# Shaping a minibinder to an SRPBCC domain-containing protein

How do you grip a surface that is mostly grease? This site on a ligand-binding SRPBCC domain-containing protein is rich in leucine, isoleucine, methionine and proline. A binder has to cover those side chains while satisfying the backbone groups and charges among them. All structures and binding effects here are computed, and none are measured.

The target sequence: MKVYKIETVQHVNATVEECWDFFSSPKNLQTITLDNMSFEIQDFDNKRMYPGQIISYTLKPLLGIKINWMTIITVSKENQYFVDEQRFGPYALWHHKHFFEPTATGTKMIDVVHYALPLGYLGRIMNSLIVKNKLKTIFDYRYNKIEELFNSKA

The starting minibinder, with 65 residues and three helices: LIEKALKFFREFAEKIANGQDGKEFVRSYFGDDDDDDDDDFGNFTLEDAIRMIQILLILASADNQ

Predicted complex (target, then binder):
């Protein structure tokens, strides 16, 4: 199984506590996901993030098509770092580490995603032709939304 | 390009659902590539073909505003 890595680094003008409060909430994560995808939380216990927590989503990329995604929070260290993983969904692997490091002017956020595609050899071809570049577009959208939310002055 | 990939995997999934070996479909589509070892090819499953279609659908919707 070929595992790919995406790593992003972004500085925000907010404290680590403010970043933690925002990014540890699945409802806030909806606001930085692509709006056109109909990303909807289906099952969430409304509790503060904890290891073992399950969050279920529905994505509707086209009318009449529904894709289920289940996330498990595997590690959570408040104001420092958490890990969410696909427990059920289309990727062969989706593992997302979130790091929050204080700086003199705010927070340095580091996101590391490890992913793998189904279908082995065919999946590797699809990563090269399509998936890698499309995921970059999605993470660039996320980066820009976070800039608007935390770093925009008008 | 992504629509062509979706068409490919839809046909791929249909062939697997009808009992065909996915390796045969790949070979018919791309031709023989002179691969000496075919033991690295796992069996392609209908479930994994559907998962690939789901990934491509998610990624295609990222371009729809």
């Amino acid at each position: 199984m070929k595992v790919y890595k995406i790593e992003t680094v972004q500085h925000v003008n907010a404290t680590v506590e403010e970043c933690w409060d925002f990014f540890s909430s699945p409802k806030n994560l909806q606001t930085i996901t692509l709006d056109n995808m109909s990303f909807e939380i289906q099952d969430f216990d409304n509790k503060r993030m904890y290891p073992g927590q399950i969050i279920s989503y529905t994505l509707k990329p086209l009318l009449g098509i529904k894709i289920n995604w289940m996330t498990i929070i595997t590690v959570s260290k408040e104001n420092q770092y958490f890990v969410d993983e696909q427990r059920f969904g289309p990727y062969a692997l989706w593992h997302h580490k979130h790091f929050f490091e204080p700086t003199a002017t705010g927070t340095k956020m580091i996101d590391v995603v490890h992913y793998a595609l189904p279908l082995g050899y065919l999946g590797r071809i699809m990563n090269s032709l399509i998936v890698k570049n499309k995921l970059k577009t999605i993470f660039d959208y996320r980066y820009n939304k976070i800039e608007e939310l935390f770093n925009s002055k008008a | 390009l992504i629509e062509k990939a979706l068409k490919f995997f839809r046909e791929f999934a249909e062939k697997i659902a009808n009992g065909q070996d996915g390796k045969e479909f790949v070979r018919s589509y791309f031709g023989d590539d002179d691969d000496d070892d075919d033991d690295d090819f796992g069996n392609f499953t209908l479930e994994d073909a559907i998962r690939m279609i789901q990934i491509l659908l998610i990624l295609a919707s990222a371009d729809n505003q």

Each round applies one or more swaps to the parent sequence, the best binder so far, and is judged against it.

## Around target Y121 and L122

What happens with V26I+A49F? The pair is predicted to weaken binding sharply, and the parent sequence stays. In helix 2, V26 rests on target L122, while A49 in helix 3 just grazes target L119. Both swaps add bulk, and the variant has no reliable modelled placement. Crowding is plausible, but we cannot say at which position.

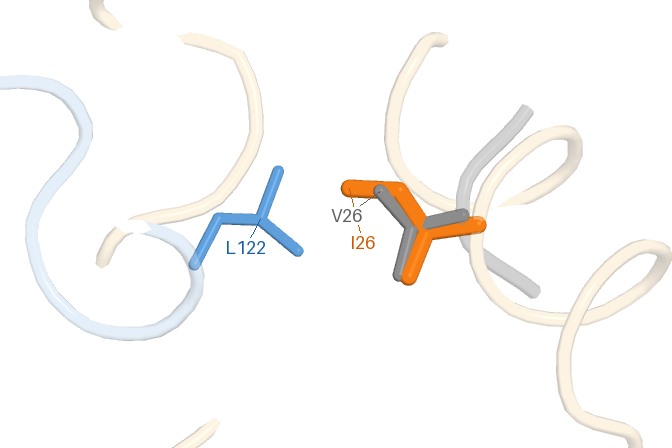
V26I beside target L122, with the variant laid onto the earlier pose; close-ups show old side chains in gray, new ones in orange and target residues in blue. In every panel, a dashed line is a polar contact in that particular model; the text follows the consensus of the predictions, so the two can differ.

How about D33P, in the binder's acidic loop? Predicted affinity is higher, and we keep the swap. The aspartate has no lasting partner on the target, whereas the proline lies against target Y121. Binder F30 also gains contact with target L122 and I125. Proline offers a nonpolar ring to the tyrosine and restricts the loop's motion, and either could help.

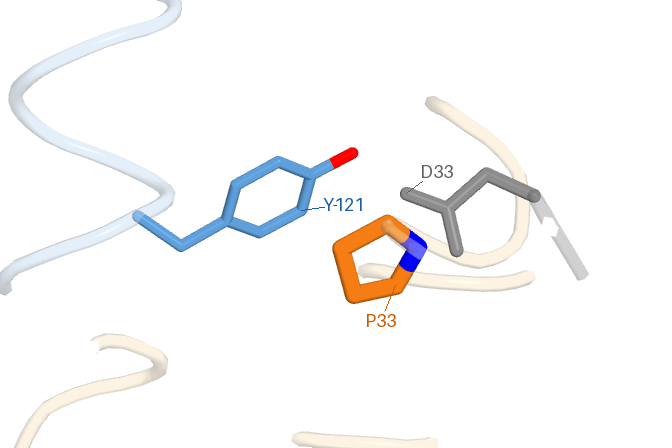
D33P beside target Y121, with the old binder laid onto the new pose.

## Helix 3 and its neighbours

Where does G31D+I55L leave us? It comes out behind in the prediction and is dropped. Loop residue G31 brushes target Y121, but aspartate makes no stable contact. In helix 3, I55 covers target P90, Y91 and P118, while leucine retains only Y91. A new salt bridge from binder D40 to target R124 apparently does not make up the difference, and either swap could be responsible.

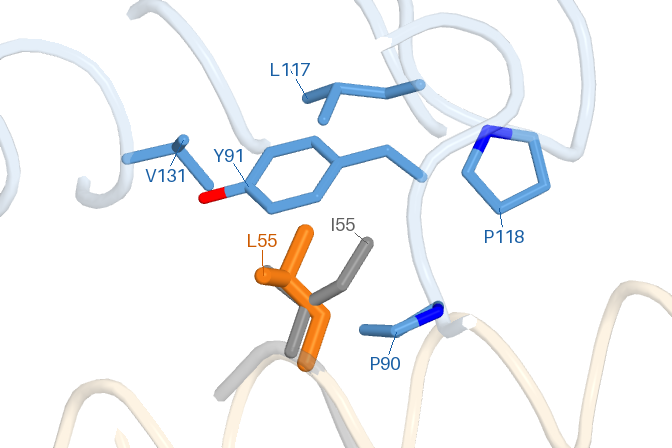
I55L among target P90, Y91, L117, P118 and V131.

What do you expect from F9M+S61A? Together they are predicted to improve binding, and both carry forward. In helix 1, methionine keeps the phenylalanine's contacts with target L122 and M126 but gives up L119, and binder F8 now reaches M126. A61 stays against target P61, leaves M37 and forms a backbone hydrogen bond to N36. Methionine's flexibility and alanine's liking for helices may both contribute.

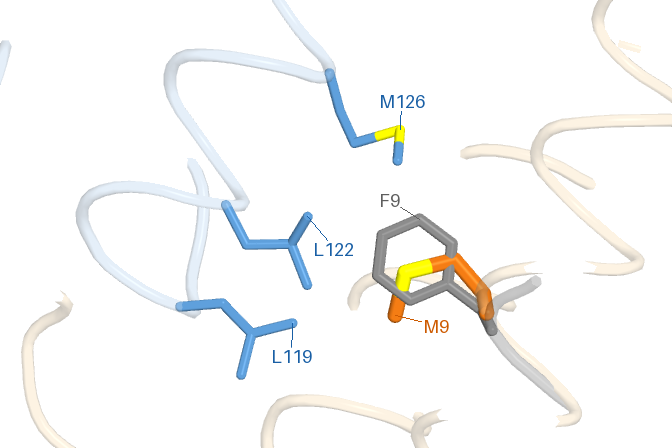
F9M with target L119, L122 and M126.

Now, what of D32S+R51I? Predicted affinity is far lower, with no dependable pose, so we discard it. In the parent sequence, the backbone of D32 hydrogen-bonds to target Y121. R51, in helix 3, lies on target P90 and hydrogen-bonds to the backbone of P90 and Y91. Isoleucine's side chain cannot make such bonds, which makes it the likelier culprit, although the swaps are not separated.

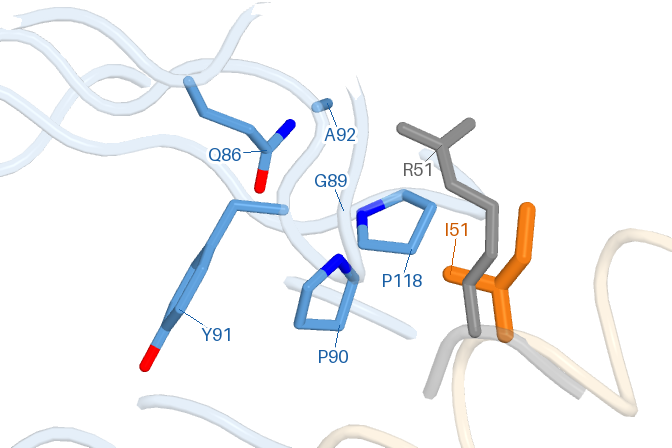
R51I near target G89, P90, Y91 and P118.

What does I55V do? Predicted binding is about the same, and I55 remains. Valine keeps target P90 and Y91 and exchanges P118 for L117. Like isoleucine, it branches right next to the backbone, which may suit this spot. The leucine tried earlier branches farther out and loses P90, though it arrives with a second swap.

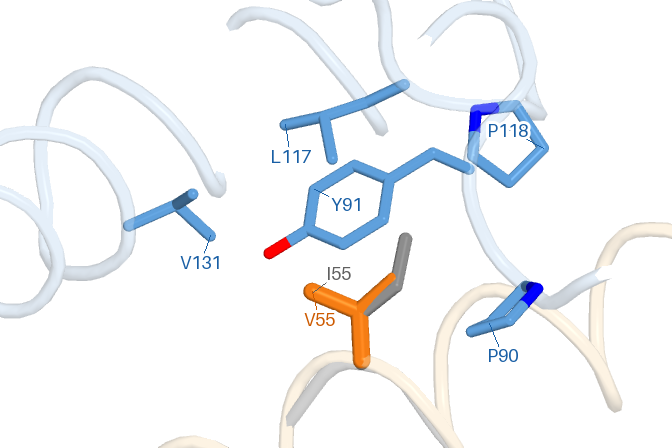
I55V among target P90, Y91, L117, P118 and V131.

## The binder's loop and flanking helices

How does G31Y fare? It is predicted to impair binding and is not kept. In the current parent sequence, the backbone of G31 hydrogen-bonds to target Y121. Tyrosine loses that bond, the backbone bonds from binder F30 and D32 go too, and P33 leaves the ring. With the earlier aspartate variant, this suggests that the turn depends on glycine's small size or backbone freedom.

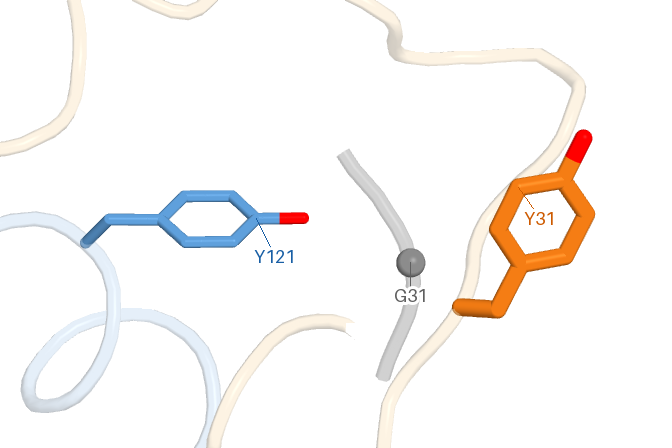
G31Y beside target Y121.

What follows from D38S+R51E+I58M+D63E? The set falls far behind in the prediction, yielding no trustworthy complex, and is set aside. In the parent sequence, D38 forms a salt bridge with target R124, D63 forms one with K134, and I58 touches I67. R51E puts a negative charge where arginine donates hydrogen bonds to the target backbone. That again casts suspicion on losing R51, but the other swaps cloud the inference.

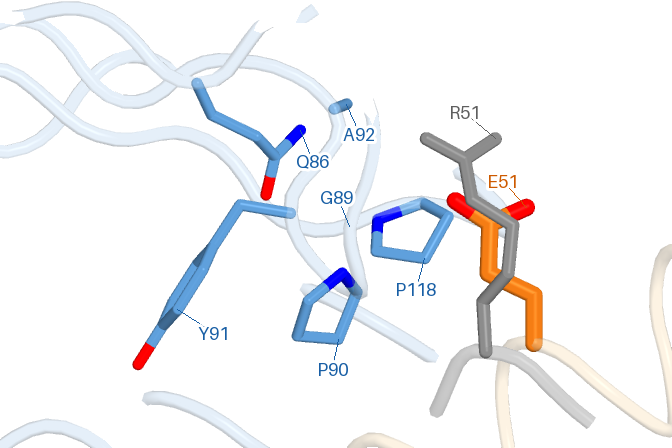
R51E near target G89, P90, Y91 and P118.

What about I2L, at the start of helix 1? The prediction is essentially level, so the parent sequence stands. Either isomer rests on target I130, suggesting that branching matters little here. The salt bridge between binder D38 and target R124 disappears at no evident cost.

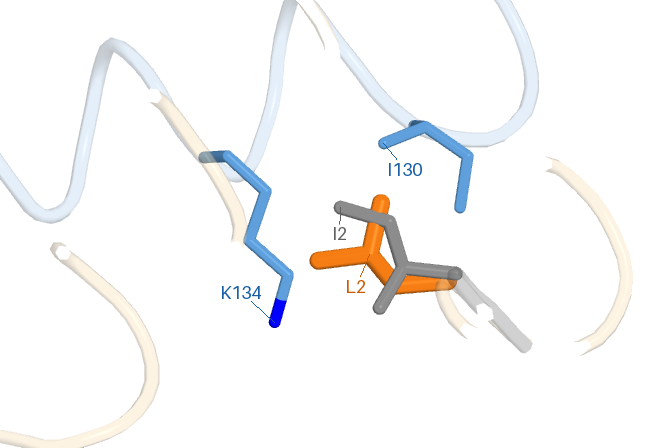
I2L near target I130 and K134.

And V26M+N64Q? Predicted affinity is much lower, and neither swap stays. V26 touches target Y121 and L122, but methionine holds only L122. Binder residues 30 to 32 also lose their backbone hydrogen bonds to Y121. Position 64 only skims target N36 with either amide, so the likelier explanation is that the longer side chain at 26 displaces the loop.

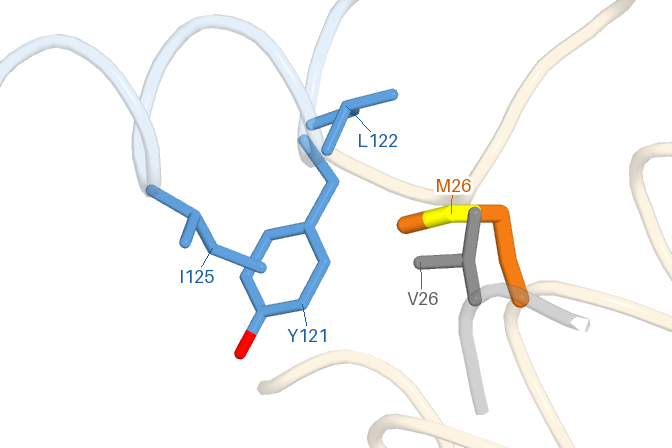
V26M with target Y121, L122 and I125.

What does F41W bring to the loop? It is predicted to strengthen binding and joins the parent sequence. Both residues lie against target Y121 and share a backbone-to-backbone hydrogen bond with it. Tryptophan's broader ring may cover the tyrosine more fully. Nearby, the backbone of binder D40 gains a hydrogen bond to target R124, while D38 loses its salt bridge there.

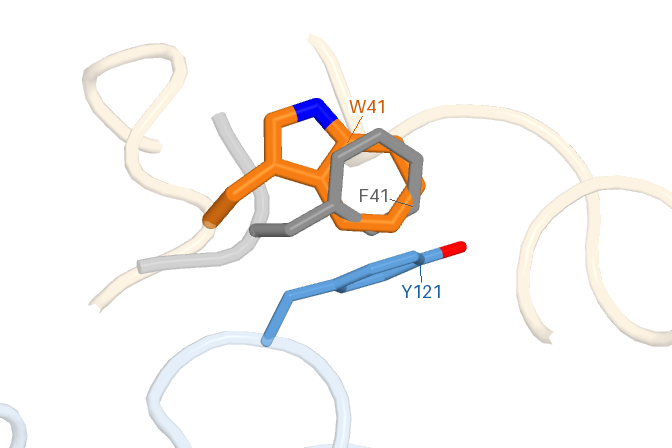
F41W beside target Y121.

## The later turns of helix 3

What is the effect of the binder swap L59F? Predicted affinity hardly moves, and we stay with the parent sequence. Phenylalanine keeps leucine's contacts with target V131, K134 and L135 and adds I138. However, binder A62 loses I138, I55 loses target P118, and L57 loses target L62. The larger ring seems to redistribute contact without a net gain.

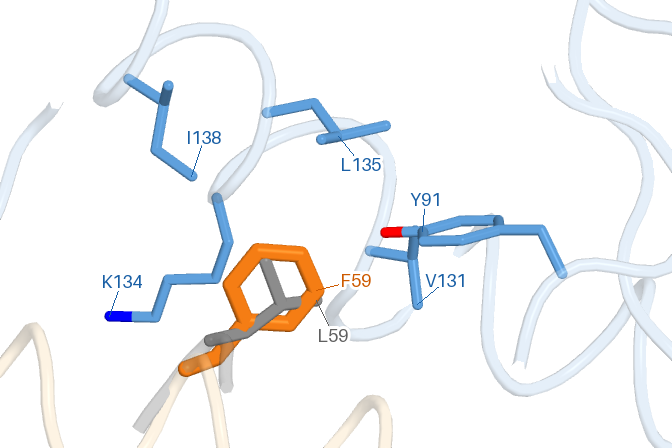
L59F among target Y91, V131, K134, L135 and I138.

How does I2L+D32P+D40S+L59F compare? It comes out ahead in the prediction, and all four swaps are adopted. F59 again reaches target I138, while L2 only grazes I130 and K134. P32 and S40 preserve the backbone hydrogen bonds to target Y121 and R124. Since I2L and L59F are each neutral alone, the gain may come from a stiffer, less acidic loop or from the combination. The contacts do not settle it.

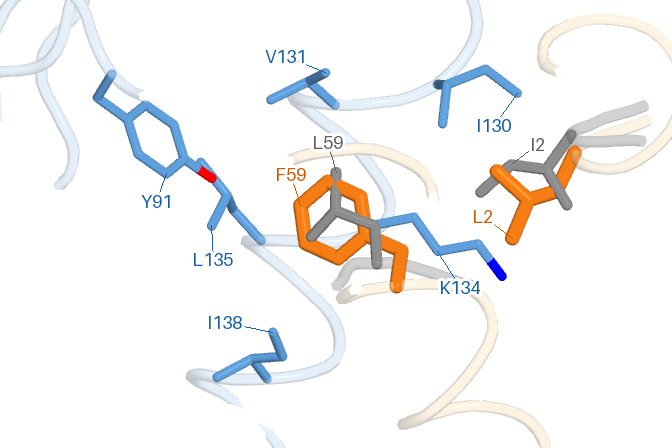
L59F and I2L with target I130, V131, K134, L135 and I138.

What changes with I58V? Predicted binding is roughly unchanged, and I58 stays. Isoleucine touches target M37, L59 and I67, whereas the shorter valine reaches only L59. Those outer contacts appear to contribute little, so losing a contact need not lower predicted affinity.

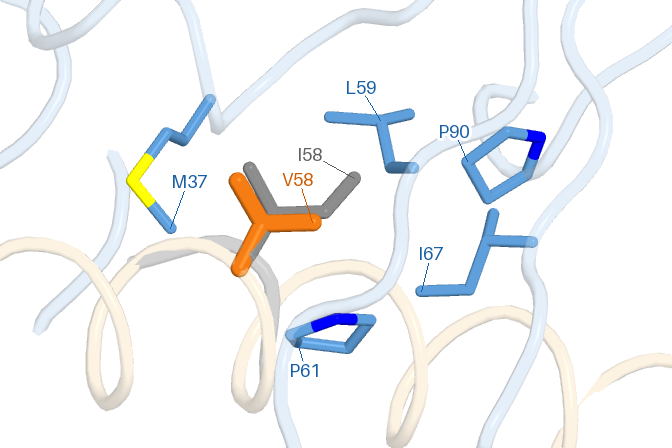
I58V near target M37, L59, P61, I67 and P90.

## Facing target L119, L122 and M126

What would you guess for F8Y+M9N? The pair is about even with the parent sequence in the prediction and is not taken up. Both original residues lie on target L122 and M126. Tyrosine retains only L122, and asparagine merely brushes the patch. Binder F30 picks up M126, which may compensate for the more polar face on helix 1.

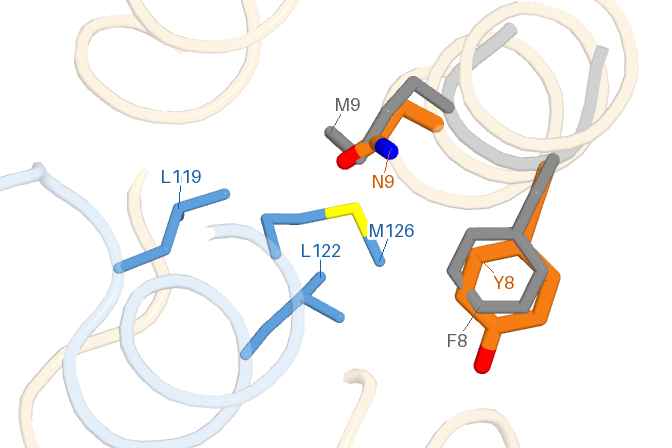
F8Y and M9N with target L119, L122 and M126.

And F12H, a turn farther along? It is predicted to weaken binding greatly, so F12 remains. Phenylalanine spans target L119 and L122, while histidine keeps only L122. A smaller, polar ring probably covers these leucines poorly and pays a price for shedding water. This position appears much less forgiving than 8 or 9.

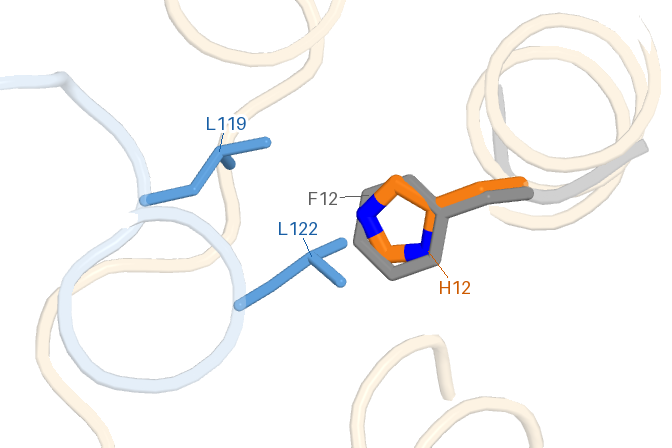
F12H with target L119 and L122.

What happens when we make L56P? Predicted affinity is drastically lower, no credible pose emerges, and the swap is dropped. L56 meets target I130 from the middle of helix 3. Proline lacks the backbone NH that a helix needs there, so it probably distorts the support for many interface residues. Its setting differs from that of the loop prolines at 32 and 33.

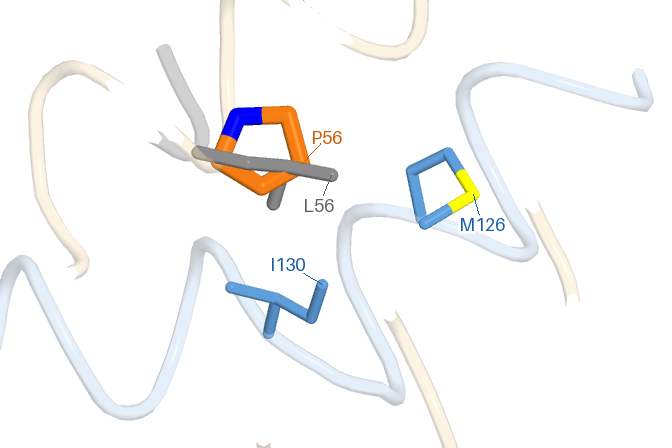
L56P near target M126 and I130.

Where does P32H+G42D+M52L+D63R land? It comes out well behind in the prediction and is not retained. M52 spans target L117, P118, L119 and M126, while leucine gives up the first two and adds L122. H32 loses the backbone hydrogen bond to target Y121, and D42 loses glycine's light touch on G120. R63 cannot form aspartate's salt bridge with target K134. Binder S40 and W41 lose their backbone bonds too, so the damage cannot be assigned to one swap.

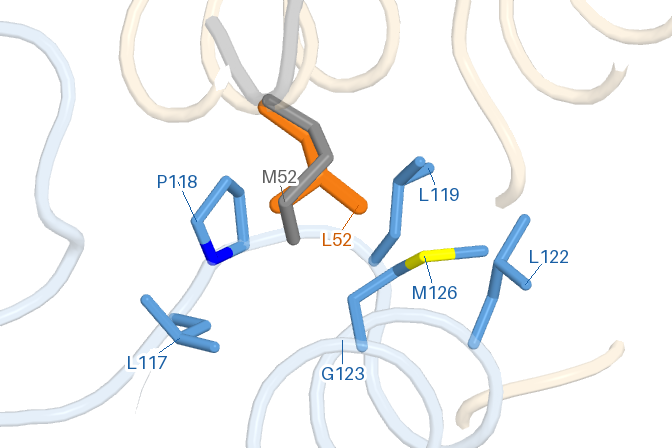
M52L among target L117, P118, L119, L122, G123 and M126.

## The assembled interface

The best design is the one made in round 13. It carries I2L+F9M+D32P+D33P+D40S+F41W+L59F+S61A and comes out far ahead of the start in the prediction, with a confidently modelled interface.

Its sequence: LLEKALKFMREFAEKIANGQDGKEFVRSYFGPPDDDDDDSWGNFTLEDAIRMIQILLIFAAADNQ

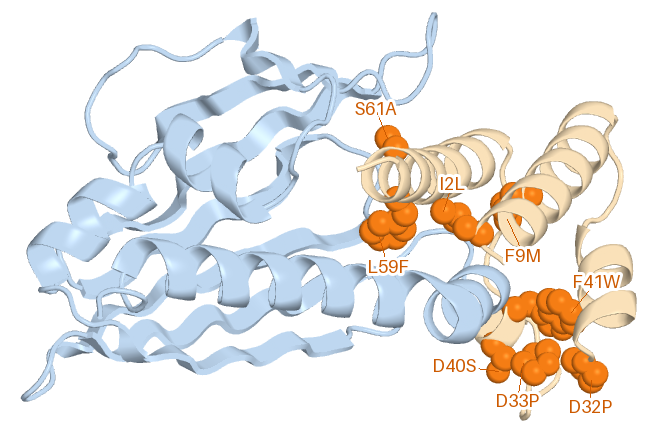
The whole final complex, with the target in pale blue, the binder in pale orange and side chains that differ from the start as orange spheres.

So what does this target want? At target Y121, the predictions favor a loop that offers backbone hydrogen bonds and rings to lie against. Binder P33 and W41 each improve predicted binding as single swaps, and G31 is best left as glycine. Valine at 26 is the safer choice, since both variants with larger residues there fare badly, though each has another swap.

Over target L119, L122 and M126, the predictions favor nonpolar cover, most clearly from F12, with M52 alongside. Along helix 3, they support keeping R51 for the backbone of target P90 and Y91, and perhaps D63 for K134, though neither is tested alone. Isoleucine or valine serves at 55 and 58, and leucine or phenylalanine at 59. Positions 2, 8 and 9 also allow some variation.

The predictions argue against histidine at 12, a bulky side chain at 31, proline in the middle of helix 3, and swaps that pull the binder's loop away from target Y121.